Side chain substitutions in a minibinder against 7,8-dihydroneopterin aldolase

The target is 7,8-dihydroneopterin aldolase from an unclassified Armatimonadota bacterium, possibly a single domain of the protein: MATYNVTVTGLEFYGHHGVSAAEREVGHWFAVDLDLLVVGNGPLTDELTDTVDYGAAARVAHEIGTSTSYRLVERLAQHMGEAVLAQFDLVQAVEITLDKLAPPVSVPVRSTGVRLVVTRTVE

The starting binder is an 89-residue miniprotein: MDVEELVRREGLRRITPEQRRQIARQFRRWRDPELLRKVRRYARKYAERVSGELYRYGDEKYVVIDFYKGDDAILIIVPLERFEELLEE

Computed backbone of the complex, before any changes:
């Protein structure tokens, strides 16, 4: 059994998240990076069933980003992390980096966003 | 001068949120960091919170600007050549 990271980088989606009602109505482009901490045999067996399908993980995040509308990007990232953990048993933790591209803020920035880690609760 | 006066005076094309979403899905985004800085600087003359993006459809290039004021937004699409003229005034 090996410990390794499965990554998704630069997943983009058009989403309706923001504090103001206008931002949620208009929408913005977002970019997501996922870093999945995996414990599994994929590196040893070369079997897809022994690892995490990064395309499937990307699809989970994309579906959530396009089908929900939150005020806070932190809440969106938390939901993505929870969904990844719920769907992929081999994932022990997921780090989500979520950026709003061309954000409507009062100072010049390229993007604003969050980085958070969702860890499997042991009980 | 506010965004509504700018739009009227310069004959700029307003778009709806639905049209804005359609553009985001059907046009191709392209990136030019220097041009985007100019877009933001220009738009900031008229609103405190602004967002600018560059799109292309076929061989046509466009600048899309979102101006936010309170709970409302004014959205425009401007052909790139027209926008460059606006920068020079």
């Amino acid at each position: 059994m090996a410990t390794y990271n499965v990554t998704v980088t630069g997943l983009e989606f058009y989403g309706h998240h923001g504090v103001s009602a206008a931002e949620r109505e208009v929408g913005h482009w977002f970019a997501v990076d996922l870093d999945l901490l995996v414990v599994g045999n994929g590196p040893l067996t070369d079997e897809l069933t022994d690892t995490v399908d990064y395309g499937a993980a990307a699809r989970v995040a994309h579906e959530i980003g396009t089908s929900t509308s939150y005020r806070l990007v932190e809440r969106l990232a938390q939901h993505m992390g929870e969904a990844v953990l719920a769907q992929f048993d081999l994932v022990q933790a997921v780090e989500i980096t979520l950026d709003k591209l061309a954000p409507p803020v009062s100072v010049p920035v390229r993007s604003t966003g969050v980085r958070l880690v969702v860890t499997r609760t042991v009980e | 001068m506010d965004v509504e006066e700018l739009v009227r005076r310069e004959g700029l094309r307003r778009i709806t949120p639905e049209q804005r979403r359609q553009i985001a899905r059907q046009f191709r985004r392209w990136r030019d960091p220097e041009l985007l800085r100019k877009v933001r600087r220009y738009a900031r003359k008229y609103a405190e919170r602004v967002s600018g993006e560059l799109y292309r459809y076929g061989d046509e290039k466009y600048v899309v600007i979102d101006f936010y004021k309170g709970d409302d937004a004014i959205l425009i699409i401007v052909p790139l050549e027209r926008f460059e003229e606006l920068l020079e005034e």

The site on the target includes strand residues E12, Y14, H28 and W29, a short helical stretch from A21 to V26, and a proline-rich loop from A102 to R110. The binder's second helix lies against Y14, H16, E25 and W29, its third helix meets the loop, and its strands reach the loop, the helical stretch, H28 and W29.

All the structures and effects described here are computer predictions, not measurements. Each variant is compared with the parent sequence, meaning the best design up to that point.

The first variant, R44Q with Y55L, is disfavored by the calculation. In the binder's third helix, Q44 keeps the arginine's hydrogen bond to the backbone of target S106 but no longer packs against that residue. In the first strand, Y55 hydrogen bonds to target W29, whereas leucine has no polar group and makes no lasting contact. Either loss could be responsible.

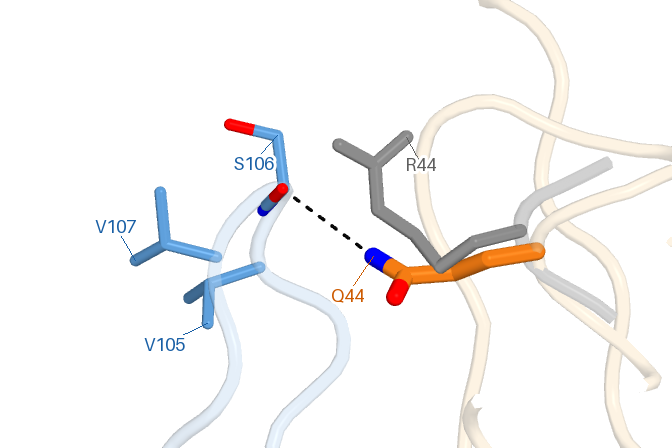
R44Q beside target V105, S106 and V107, with the old side chain in gray, the new one in orange and target residues in blue. Throughout, dashed lines are the polar contacts of just the one model drawn; the text counts only contacts that most of the models share.

A24K is strongly disfavored. This alanine in the second helix rests against target Y14 and W29. Lysine touches the same rings, and new hydrogen bonds even appear elsewhere, so the contacts alone do not explain the result. A long, charged side chain probably fits poorly in a space suited to a methyl group.

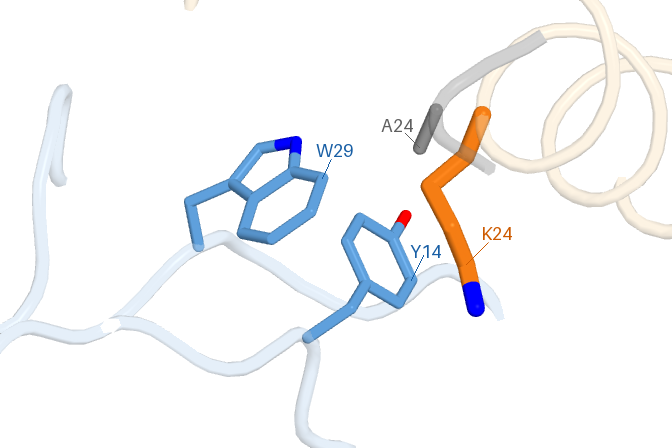
A24K with target Y14 and W29.

The calculation disfavors E53K. Glutamate at this first-strand position only grazes target W29, L101 and A102, and lysine grazes H28 and A102. No clear contact is lost, and binder R20 and S51 gain some. The charge reversal may be unwelcome, but that is a guess.

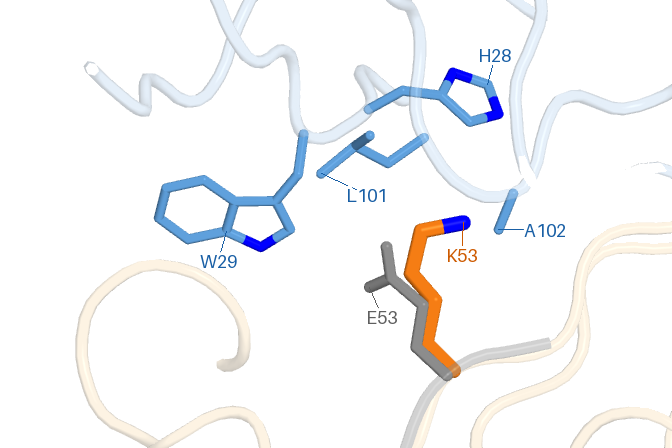
E53K with target H28, W29, L101 and A102.

R29Y leaves the prediction essentially unchanged. From a binder loop, R29 forms a salt bridge with target E12 and lies against target W29. Tyrosine gives up the salt bridge but packs on W29 and L101, while binder R20 and E53 pick up hydrogen bonds. These gains plausibly offset the lost charge pair, and the parent sequence keeps its arginine.

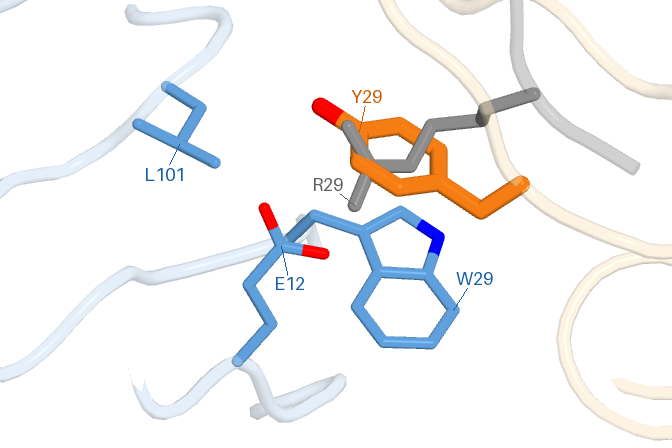
R29Y with target E12, W29 and L101.

Q19E together with R49Y is favored by the calculation. Position 19, in the second helix, has no persistent target contact as either residue. In the first strand, R49 makes a salt bridge with target E23, hydrogen bonds to the P104 backbone and packs on P104 and V105. Tyrosine drops the polar interactions and lies along P104, V105 and S106. An aromatic ring may suit this largely nonpolar stretch, though both substitutions also make the binder more negative and neither is tested alone. Both enter the parent sequence.

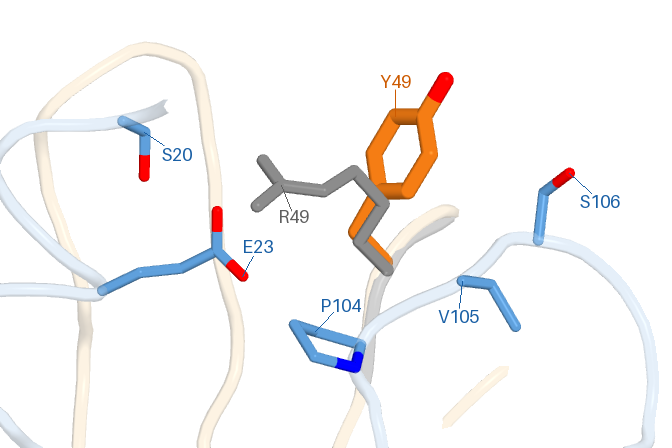
R49Y with target S20, E23, P104, V105 and S106.

Combining P33E, R40H and Y46F, all in the third helix, gives a favored variant. P33 has no stable target contact, while E33 forms a salt bridge with target R110. R40, which engages the target loop in the starting design, only brushes P103 and V109 in the current parent. Histidine hydrogen bonds to the backbone of V105 and V107 and packs on S106, V107 and P108. Position 46 makes no steady contact before or after. Nearby, binder V50 gains a backbone-to-backbone hydrogen bond with V105, and R44 packs on S106 as E48 lets go of it. The new charge pair and the closer fit to the loop are both plausible causes, and all three substitutions are carried forward.

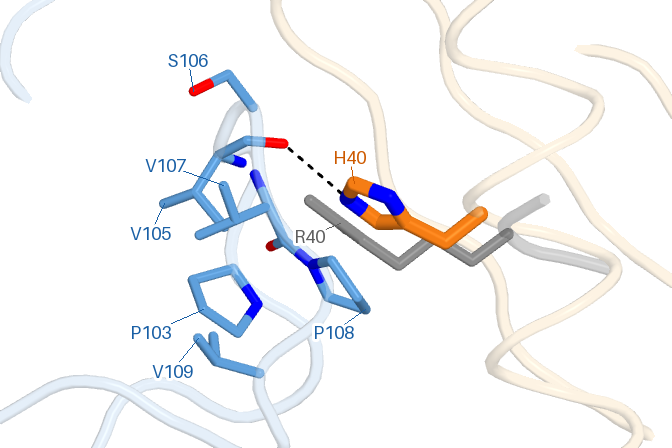
R40H with target P103 and V105 through V109.

With R21K, the calculation shows no real preference. In the second helix, R21 packs on target Y14 and H16 and hydrogen bonds to the E25 backbone. Lysine keeps only the Y14 contact, which suggests that the others contribute little. Arginine stays.

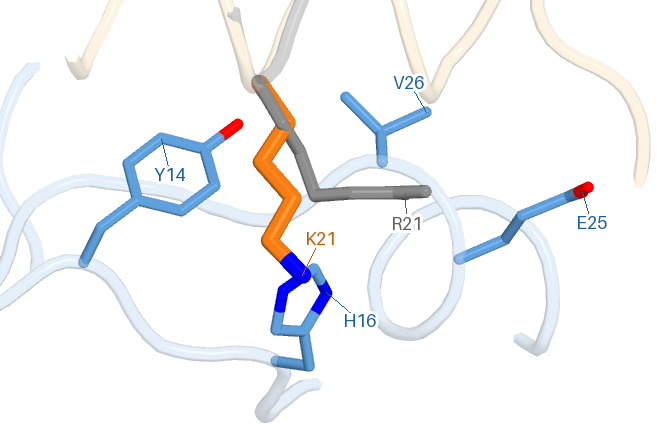
R21K with target Y14, H16, E25 and V26.

The pair P17Y and V50Y is disfavored. In the second helix, tyrosine extends the proline's packing on target E25 to include V26. In the first strand, however, Y50 loses the backbone hydrogen bond to V105 and only skims P103 to V105. Binder H40 also loses part of its hold on the loop, and R21 comes off Y14. Valine's branched side chain favors an extended strand, so replacing it may disturb the backbone pairing, although P17Y could share the blame.

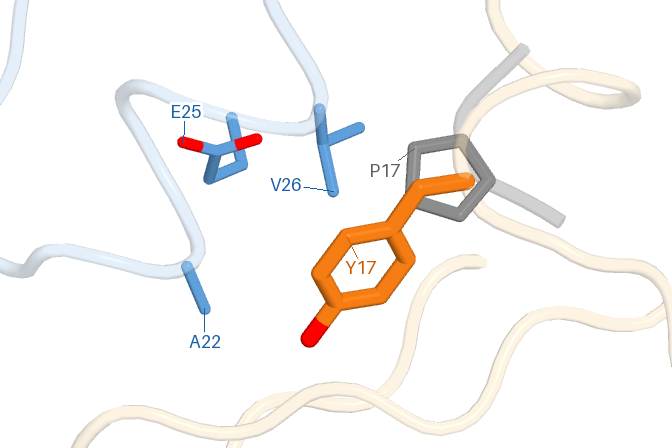
P17Y with target A22, E25 and V26.

A variant carrying V50L, D66K and Y68F is heavily disfavored by the calculation. Leucine at 50 also loses the backbone bond to target V105. In the second strand, D66 hardly reaches target V26, whereas lysine hydrogen bonds to H28 and the G27 backbone. F68 keeps the tyrosine's packing on A22, E23 and P104, and trades its hydrogen bond to H28 for packing on H28 and V26. Binder E53 also slips off A102. The lost backbone pairing and the charge reversal at 66 are both suspects, and the new hydrogen bonds do not rescue the variant.

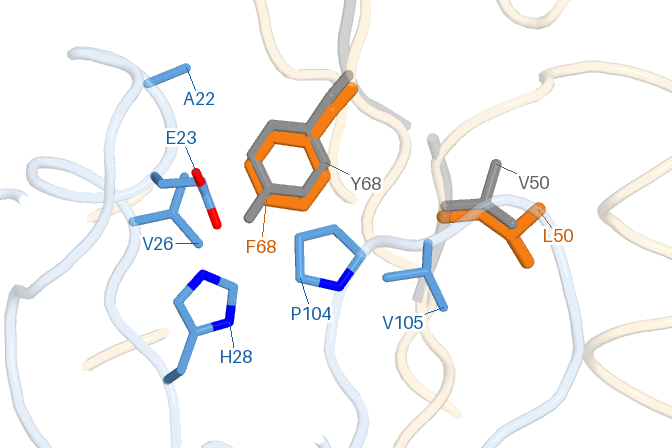
Y68F and V50L with target A22, E23, V26, H28, P104 and V105.

H40L with G70A comes out about level with the parent sequence. Leucine loses all of the histidine's contacts with the target loop, and position 70, in a binder loop, goes from brushing target S20 to no regular contact. The surroundings adjust: binder R44 moves from S106 to P108, E48 packs on S106, and R31 forms a salt bridge with target E12. H40 therefore looks replaceable, perhaps because its neighbors compensate. Neither substitution is kept.

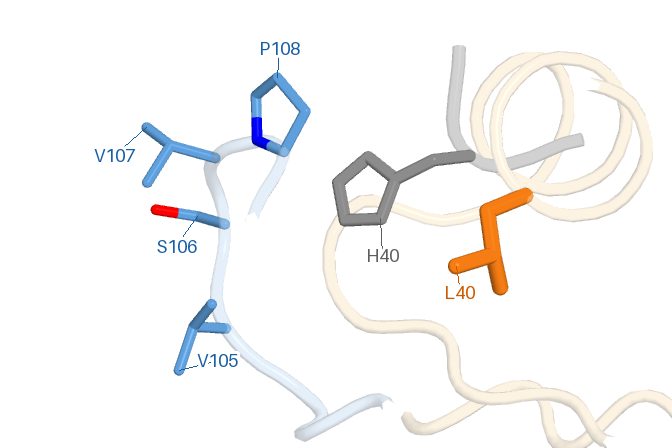
H40L with target V105, S106, V107 and P108.

Pairing H40L with Y68F is likewise neutral in the calculation. L40 again leaves the loop, with the same shifts in R44 and E48. F68 again loses the hydrogen bond to target H28 while packing on A22, E23, V26, H28 and P104. The tyrosine hydroxyl seems dispensable, which points toward V50L or D66K as the trouble in the earlier variant with F68. The parent sequence is unchanged.

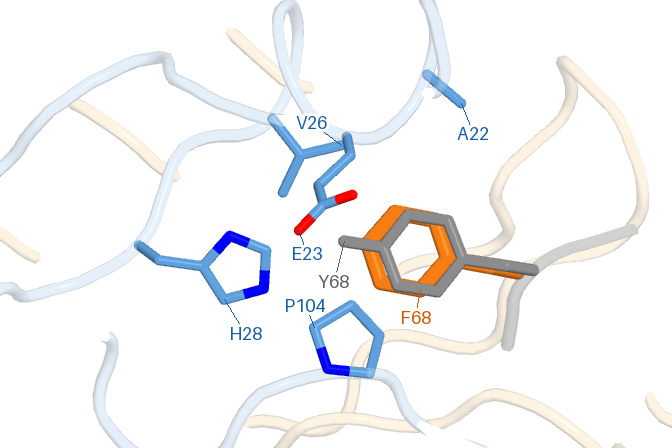
Y68F with target A22, E23, V26, H28 and P104.

The calculation favors D66E. Aspartate makes only marginal contact with target V26, while glutamate, longer by one methylene group, hydrogen bonds to target H28. Binder R31 also comes to pack on R110. The likely explanation is reach, with the same negative charge now placed at the histidine. E66 joins the parent sequence.

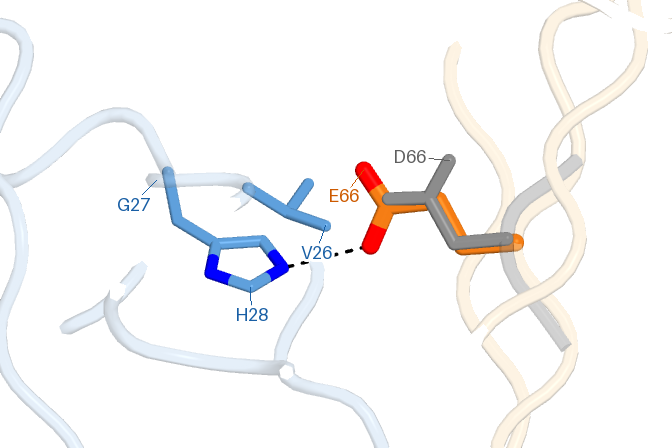
D66E with target V26, G27 and H28.

A24G is disfavored. Without the methyl group, packing on target Y14 disappears and only a faint contact with W29 remains. Glycine also tends to destabilize helices. Taken with the lysine result, this suggests that the position needs a side chain, but a small one.

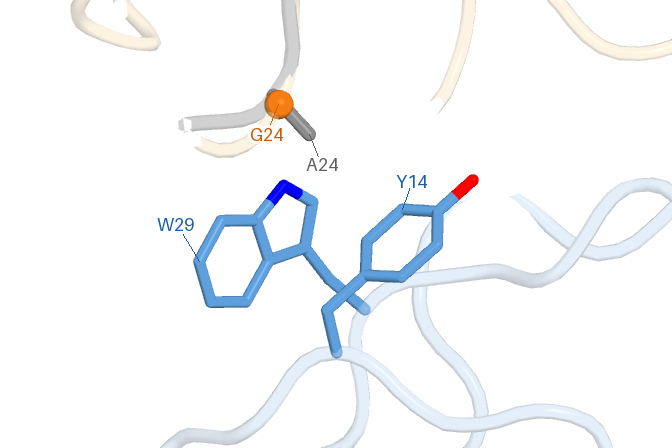
A24G with target Y14 and W29.

E66Q is disfavored by a wide margin. Glutamine is nearly the same size as glutamate, yet it loses the hydrogen bond to target H28 and only skims V26, G27 and H28. Aspartate lacks that bond too, and lysine makes one in a strongly disfavored variant, so the bond is probably not the whole story. Negative charge appears to matter along with length.

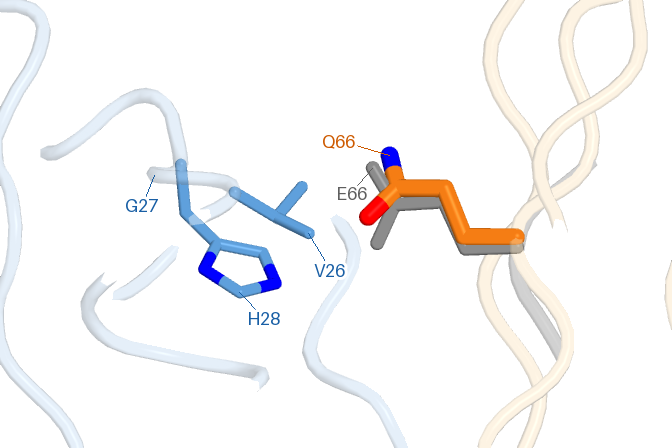
E66Q with target V26, G27 and H28.

R29Q is disfavored by the calculation. Glutamine loses the salt bridge with target E12 and is left with little contact with target W29. Tyrosine, in an earlier parent, loses the same salt bridge at no apparent cost but still covers W29. The inference is that this position needs at least a substantial contact with the tryptophan.

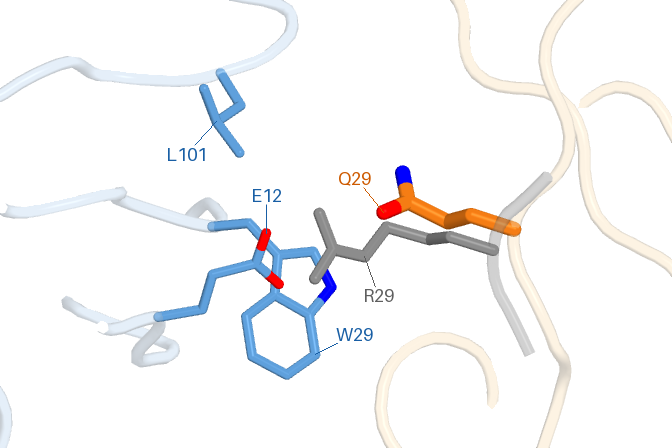
R29Q with target E12, W29 and L101.

The calculation strongly disfavors R20Q with Y68Q. In the second helix, R20 only lightly touches target Y14 and V26, and glutamine gains a hydrogen bond to Y14. Q68, though, loses the tyrosine's packing and its bond to H28, retaining just a slight touch on A22. Binder R21 and A24 also lose packing on Y14 and W29, respectively. Since phenylalanine is tolerated at 68, the missing ring is the likeliest cause, although R20Q cannot be excluded.

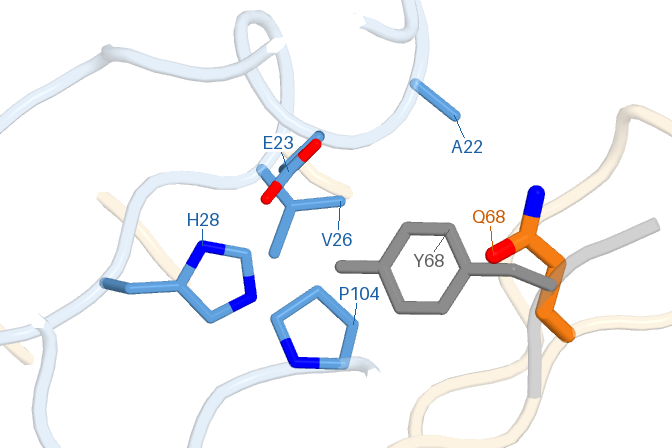
Y68Q with target A22, E23, V26, H28 and P104.

D72V makes no appreciable difference. This third-strand position sits at the edge of the interface, where aspartate and valine alike scarcely touch target A22. Binder R31 stops packing on R110, with no evident penalty. The aspartate is retained.

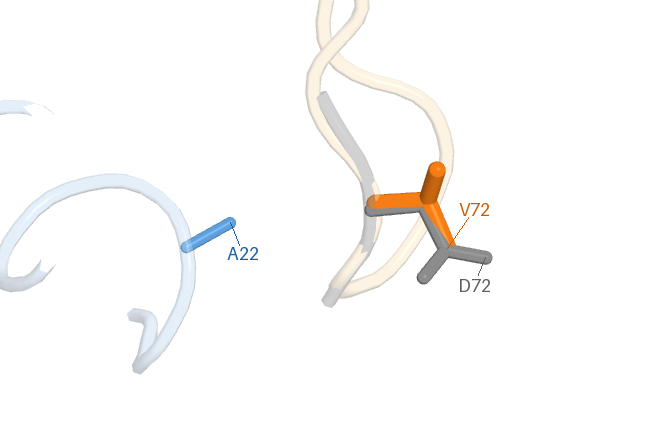
D72V with target A22.

V50F with E53V is sharply disfavored. Like tyrosine and leucine, phenylalanine at 50 loses the backbone hydrogen bond to target V105 and makes only glancing contact with the loop. V53 loosens the glutamate's packing on A102. Binder H40 again loses its contacts with V105 and S106, and R31 comes off R110. Either first-strand substitution could contribute, and E53V also removes a negative charge.

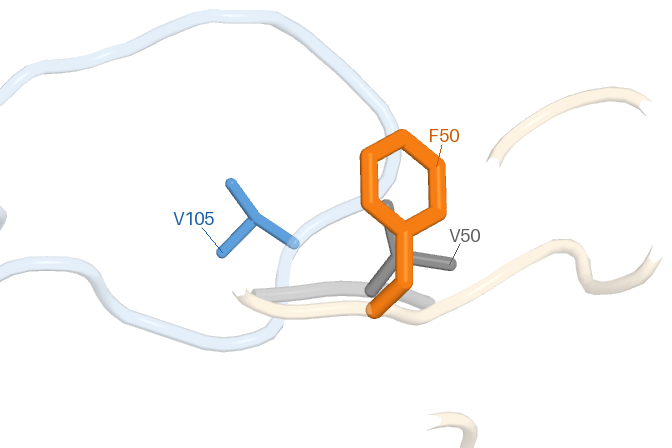
V50F with target V105.

The best design overall carries Q19E, P33E, R40H, Y46F, R49Y and D66E. The calculation favors it strongly over the starting binder and is confident in the modelled interface.

Its sequence is: MDVEELVRREGLRRITPEERRQIARQFRRWRDEELLRKVHRYARKFAEYVSGELYRYGDEKYVVIEFYKGDDAILIIVPLERFEELLEE

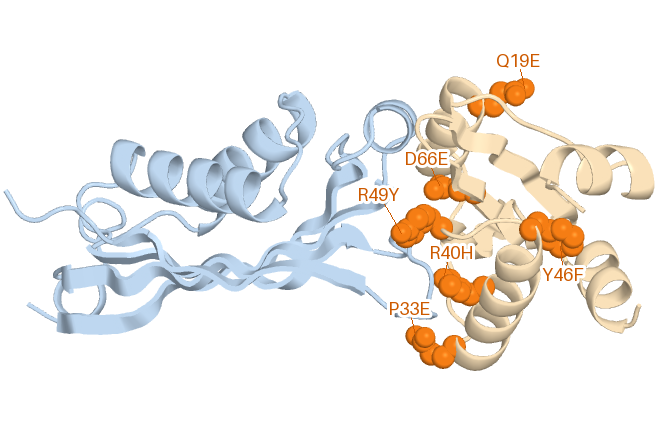
The final complex, with the target in pale blue, the binder in pale orange and the side chains that differ from the start as orange spheres.

Against this target, the predictions favor a binder that covers the aromatic residues closely. Alanine at binder position 24 suits target Y14 and W29 better than glycine or lysine, and position 29 wants a large side chain, arginine or tyrosine, lying on W29. Near target H28, the clearest preference is for glutamate at binder position 66, ahead of aspartate and far ahead of glutamine. Position 68 appears to need an aromatic ring against target A22, E23 and P104, with the hydroxyl optional.

Along the target's proline-rich loop, the predictions favor keeping binder V50 and its backbone pairing with V105. Every variant with a larger residue there loses that bond and is disfavored, though each carries other substitutions. Binder Y49 on the loop and E33 opposite target R110 belong to favored combinations, while R44 and Y55 are best left in place, since changing them together is disfavored. Binder positions 21, 40, 70 and 72 look more forgiving. The main things to avoid are a bulky charged residue at 24, loss of the ring at 68, larger side chains at 50, and loss of the acidic side chains at 53 and 66.